The target is a phosphoesterase from Bacteroidota.

Target sequence: MKRIGIISDTHGHLHSRVREFLQITEEIWHAGDIGSAALADDLEKFKPLRAVYGNIDDHNLRLRYKEFSVFQEEGFTILLQHIGGYPGRYTSEMKERIGLYHPGIVVCGHSHILKIQFDKQNNHLHINPGAAGIYGMHRFITAVRLVLDHSNISDVEVLEIPRTKNSIQGKKRDDLF

Starting minibinder: MNVKAFEGLVFDEDMRIEVNENGVRVYKHVADDGKEYYFVLRVEGDERSVRLISKEEYERLKQ

All structures here are computed, so every effect on binding is a prediction rather than a measurement.

## Mutant 1: F11N

Q: What happens when F11N replaces an aromatic ring in a binder loop with a small amide?

A: The mutant is a far poorer predicted binder. Phe11 rests against target Ile116 and Val158 and shares a backbone hydrogen bond with Ile116. With asparagine, the binder cannot be placed reliably, suggesting that the ring is a hydrophobic anchor.

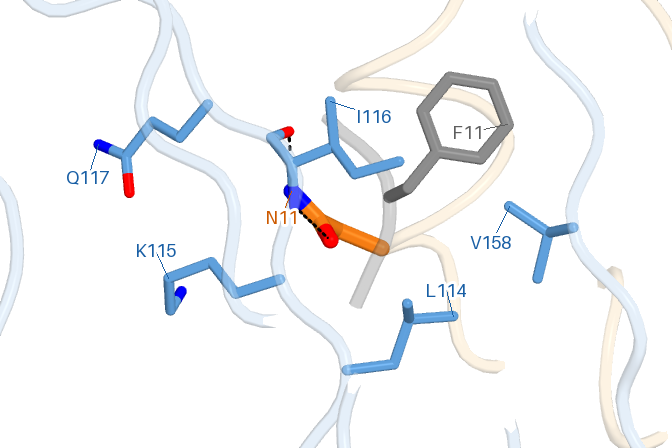
F11N beside target Leu114, Ile116 and Val158, with the old side chain gray, the new one orange and target residues blue. Throughout, dashed lines are the polar contacts of just the one model drawn; the text counts only contacts that most of the models share.

## Mutant 2: R48F

Q: How does R48F, in the binder's third strand, compare with the starting design?

A: It is predicted to be tolerated, scoring about level, and is not kept. Phe48 retains the backbone bond to target Val158 and adds nonpolar contact there. This may offset the loss of salt bridges from binder Arg48 and Glu47 to target Glu160 and Arg17, respectively.

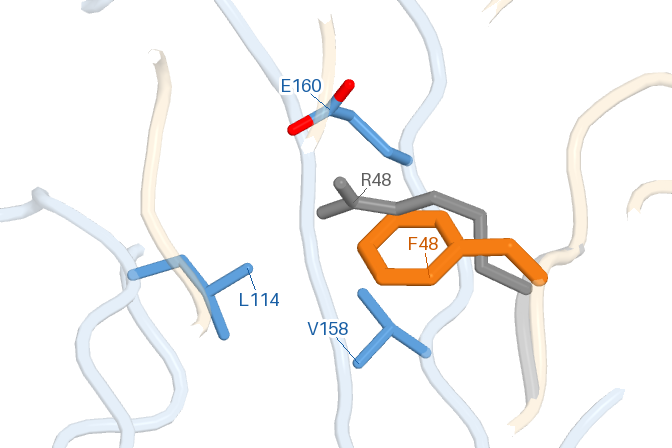
R48F with target Leu114, Val158 and Glu160.

## Mutant 3: V50T

Q: V50T exchanges a methyl group for a hydroxyl in the same strand. What follows?

A: It is expected to enhance affinity greatly and becomes the running best. The residue's backbone partner changes from target Val156 to Val158, and binder Glu47 gains contact with target Leu159. The strand pairing apparently slides by two residues, though the contacts do not reveal why threonine favors this.

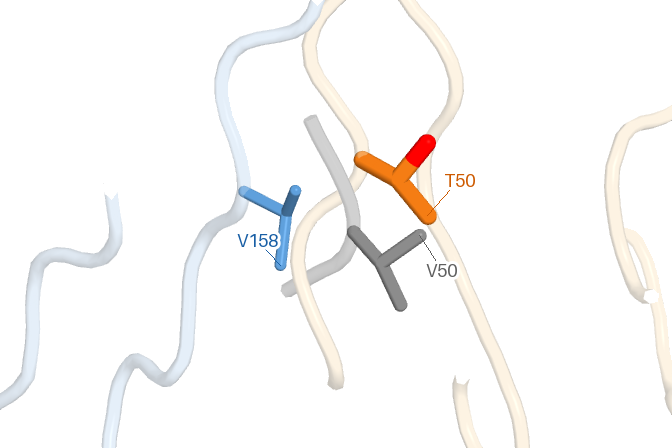
V50T near target Val158, with the old binder laid onto the new pose.

## Mutant 4: R48Y

Q: With V50T in place, what does R48Y do?

A: It is predicted to be severely damaging. Binder Arg48 now lies against target Glu160, their backbones hydrogen-bonded, whereas tyrosine yields no dependable bound arrangement. Phenylalanine is tolerated in the earlier pairing, so the shifted strand may accommodate a ring less easily.

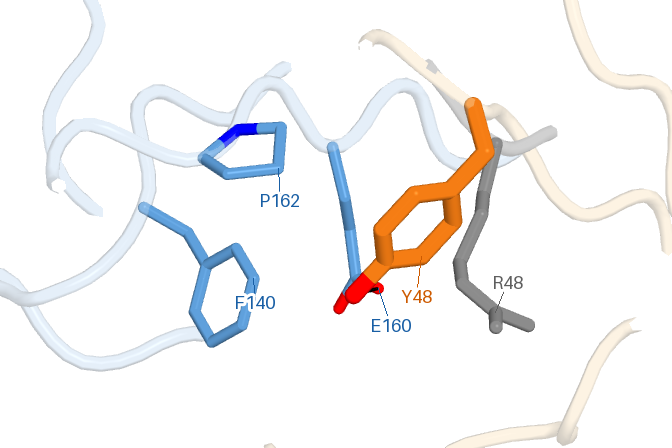
R48Y with target Phe140, Glu160 and Pro162.

## Mutant 5: K4Q

Q: What comes of removing a charge from the binder's N-terminal loop with K4Q?

A: The mutant scores about level with the running best and is set aside. Both residues touch target Phe118, so that contact seems not to need a charge. Glutamine adds a hydrogen bond to target Asn123 without evident benefit.

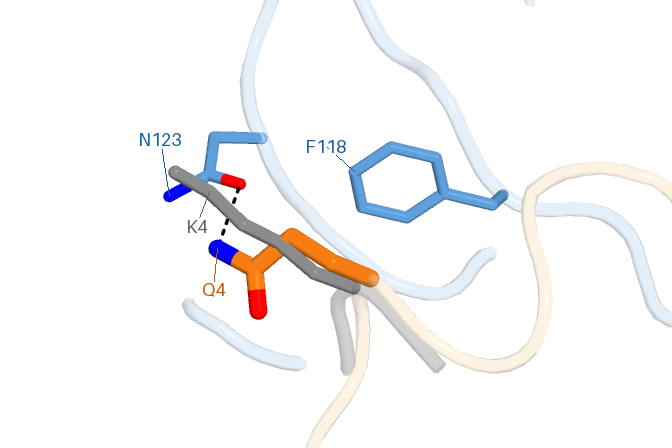
K4Q beside target Phe118 and Asn123.

## Mutant 6: R48E

Q: How does the charge reversal R48E fare?

A: It is predicted to destabilize the complex greatly. Binder Arg48's contacts with target Glu160 give way to an uncertain placement of the binder. Repulsion between neighboring carboxylates is a plausible cause.

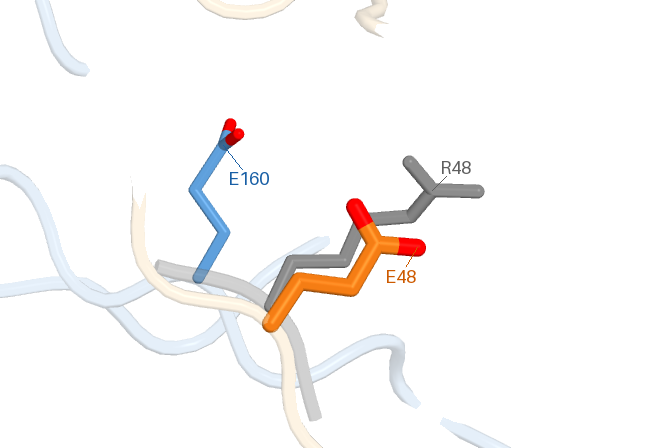
R48E beside target Glu160.

## Mutant 7: D12E

Q: D12E lengthens an acidic binder loop residue by one carbon. What is the effect?

A: It is expected to reduce affinity. Asp12 forms a salt bridge with target Lys115, while Glu12 merely touches that lysine, probably because its carboxylate is less well placed. Binder Arg48 also loses packing against target Glu160.

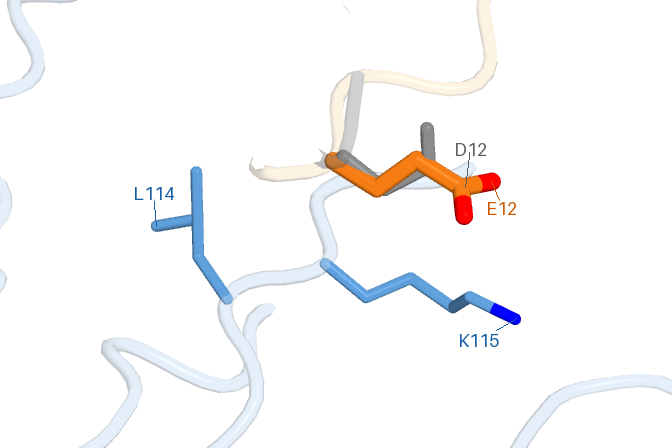
D12E with target Leu114 and Lys115.

## Mutant 8: F11S

Q: What if F11S puts serine in the binder's loop?

A: It scores far below the running best. Phe11 contacts target Leu114, Ile116 and Val158, but serine only grazes Leu114 and loses the backbone bond to Ile116. The binder shifts, trading contacts elsewhere. As with asparagine, a small polar group seems unable to cover this hydrophobic patch.

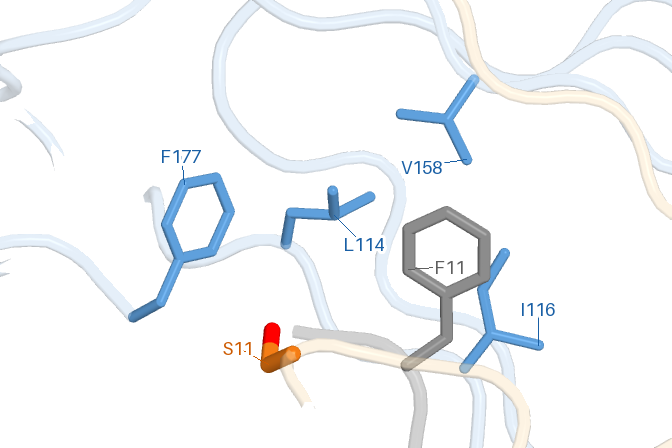
F11S with target Leu114, Ile116, Val158 and Phe177.

## Mutant 9: F6Y

Q: How does the binder's N-terminal loop respond to the added hydroxyl of F6Y?

A: The mutant is a poorer predicted binder. Tyrosine keeps the ring's contacts with target Leu125, Ile153 and Val156 and adds a hydrogen bond to the Ile153 backbone. That bond may not repay the cost of stripping water from a hydroxyl among nonpolar neighbors.

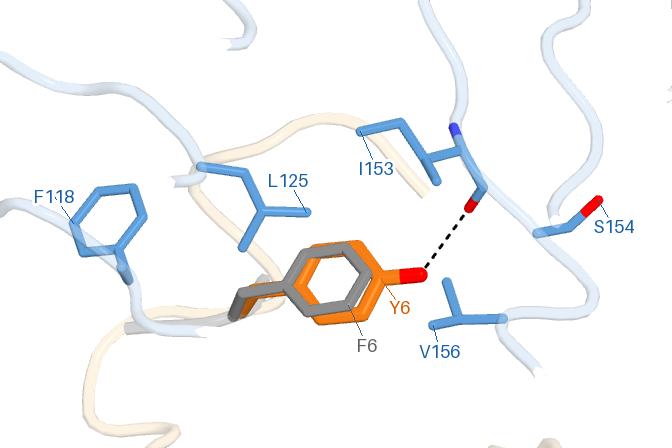
F6Y among target Leu125, Ile153 and Val156.

## Mutant 10: R16K

Q: R16K swaps one positive residue for another in a binder loop. How does it compare?

A: It scores below the running best. Lysine preserves the salt bridge to target Glu160 but loses arginine's contact with target Phe140, and several contacts nearer the binder's N-terminus change. Arginine's flat guanidinium group may be better at serving an acid and an aromatic ring together.

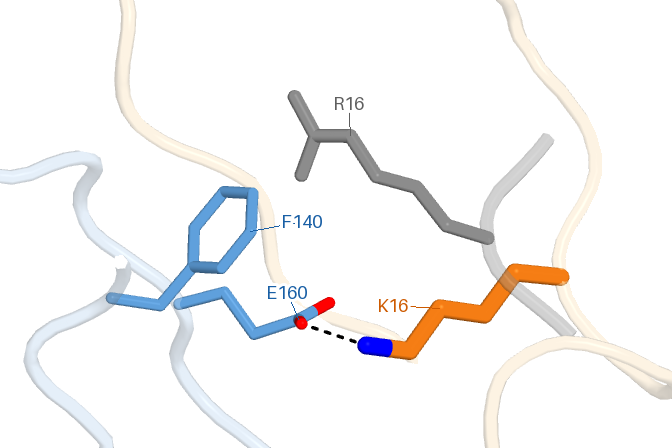
R16K with target Phe140 and Glu160.

## Mutant 11: F6L

Q: What happens when F6L makes binder position 6 smaller and aliphatic?

A: It is predicted to be advantageous and joins V50T in the running best. Of Phe6's target partners, Leu125, Ile153 and Val156, leucine keeps only Leu125. Meanwhile binder Val3 leaves that leucine for target Phe76 and Ile153, and binder Asn2 gains a hydrogen bond to target Asn152. The smaller residue may let the loop settle better, although binder Glu7 loses its salt bridge to target Lys120.

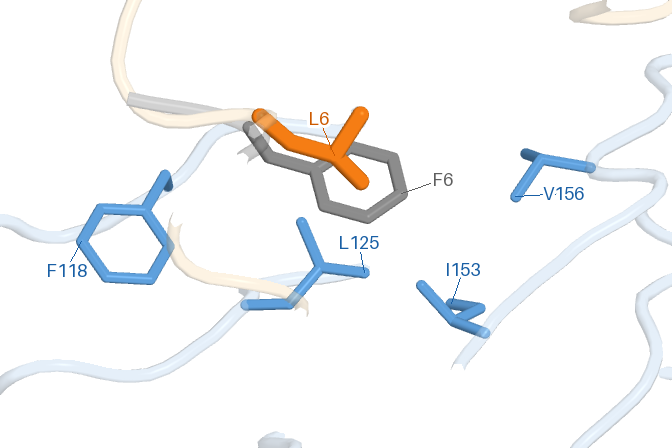
F6L among target Phe118, Leu125, Ile153 and Val156.

## Mutant 12: N2W

Q: What does N2W, a large ring in the same loop, bring?

A: It is expected to reduce affinity sharply. Trp2 keeps the hydrogen bond to target Asn152 and adds contacts that include target Ile153, Ser154 and Val156. However, binder Met1 loses its backbone bond to target Ile153, and binder Lys4 and Arg51 lose packing. The bulk appears to unsettle other parts of the interface.

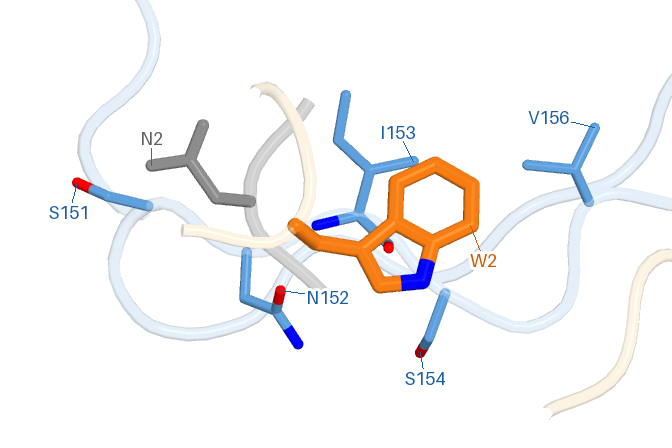
N2W beside target Asn152, Ile153, Ser154 and Val156.

## Mutant 13: S49V

Q: How does S49V, a nonpolar mutation in the binder's third strand, fare?

A: It is predicted to be highly damaging. Ser49 hydrogen-bonds to target Glu157, whereas valine meets target Phe21 and Leu159 instead. Valine generally suits strands, but its new contacts apparently cannot replace the polar bond and the packing lost elsewhere.

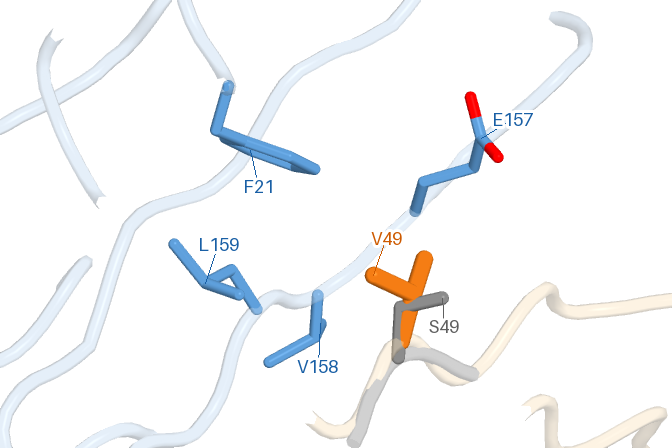
S49V with target Phe21, Glu157 and Leu159.

## Mutant 14: S49Y

Q: And S49Y, which carries its hydroxyl on a ring?

A: It is a poorer predicted binder than the running best, by a smaller margin than S49V. Tyrosine also trades target Glu157 for Phe21 and Leu159. Its hydroxyl probably lies too far from the backbone to do serine's job.

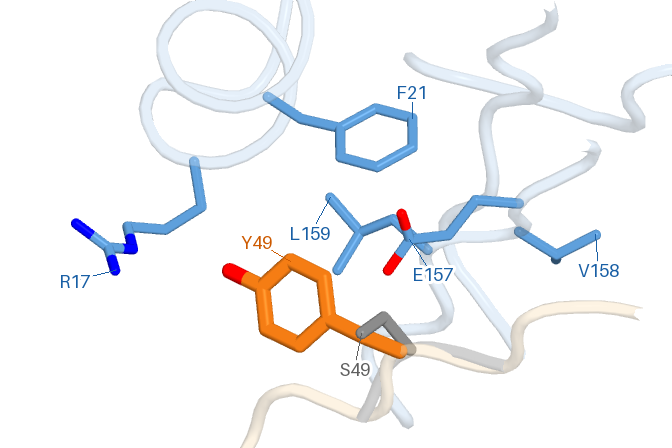
S49Y with target Arg17, Phe21, Glu157 and Leu159.

## Mutant 15: D46F

Q: What does D46F do in the loop before the binder's third strand?

A: It is predicted to be tolerated, with no clear gain, and is not carried forward. Asp46 touches target Pro162, while phenylalanine reaches target Lys165 and Asn166. Similar outcomes for such different residues suggest a permissive position.

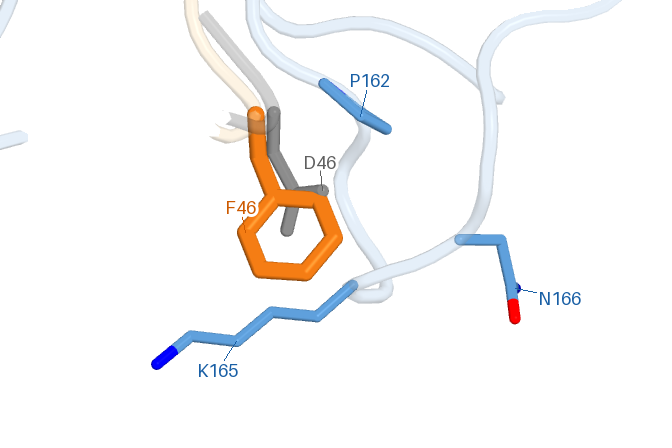
D46F near target Pro162, Lys165 and Asn166.

## Mutant 16: K62M

Q: K62M removes a charge from the binder's helix. What results?

A: It is predicted to destabilize the complex substantially. Lys62 lies against target Phe177, but methionine finds no lasting partner. Binder Arg16 and Ile17 also lose contacts with target Ile168, Lys171 and Arg173, so the lysine may help hold the target's C-terminal tail in place.

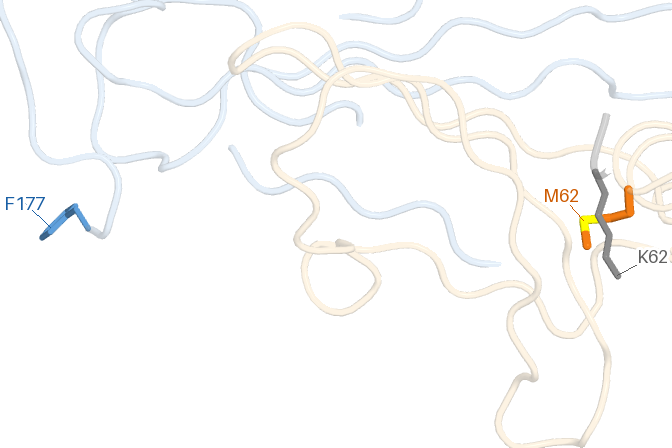
K62M beside target Phe177.

## Mutant 17: T50A

Q: What happens when T50A trims this binder strand residue to a methyl group?

A: It scores far below the running best. The backbone bond to target Val158 survives, so strand pairing alone does not explain threonine's advantage. Distant contacts are both gained and lost, leaving the cause unclear.

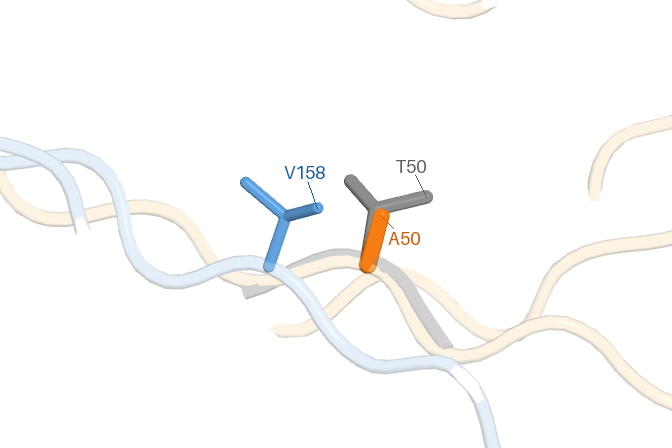
T50A beside target Val158.

## What the target favors

The overall best is F6L/V50T, a far better predicted binder than the starting design, with a confidently modeled interface.

Final sequence: MNVKALEGLVFDEDMRIEVNENGVRVYKHVADDGKEYYFVLRVEGDERSTRLISKEEYERLKQ

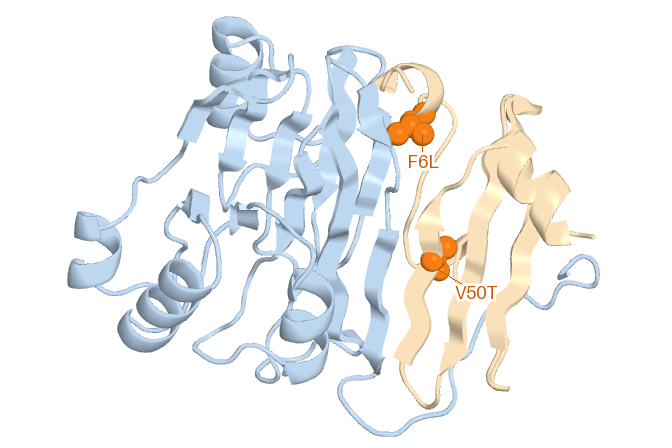
The final complex, with the target pale blue, the binder pale orange and the F6L/V50T side chains as orange spheres.

The predictions favor a binder strand whose Arg48, Thr50 and Leu52 pair through their backbones with target Glu160, Val158 and Val156. Threonine is much preferred to valine or alanine at position 50, and serine at 49 supplies a short polar link to target Glu157. In this pairing, tyrosine and glutamate at 48 are best avoided.

In the binder's loops, they favor a large hydrophobic residue at 11 against target Leu114, Ile116 and Val158, and leucine over an aromatic ring at 6. Binder Asp12 suits target Lys115, binder Arg16 suits target Phe140 and Glu160, and the binder's helical Lys62 suits target Phe177. Binder positions 4 and 46 appear more forgiving. The predictions disfavor small polar residues at 11, tryptophan at 2, methionine at 62, and even the like-charged replacements at 12 and 16.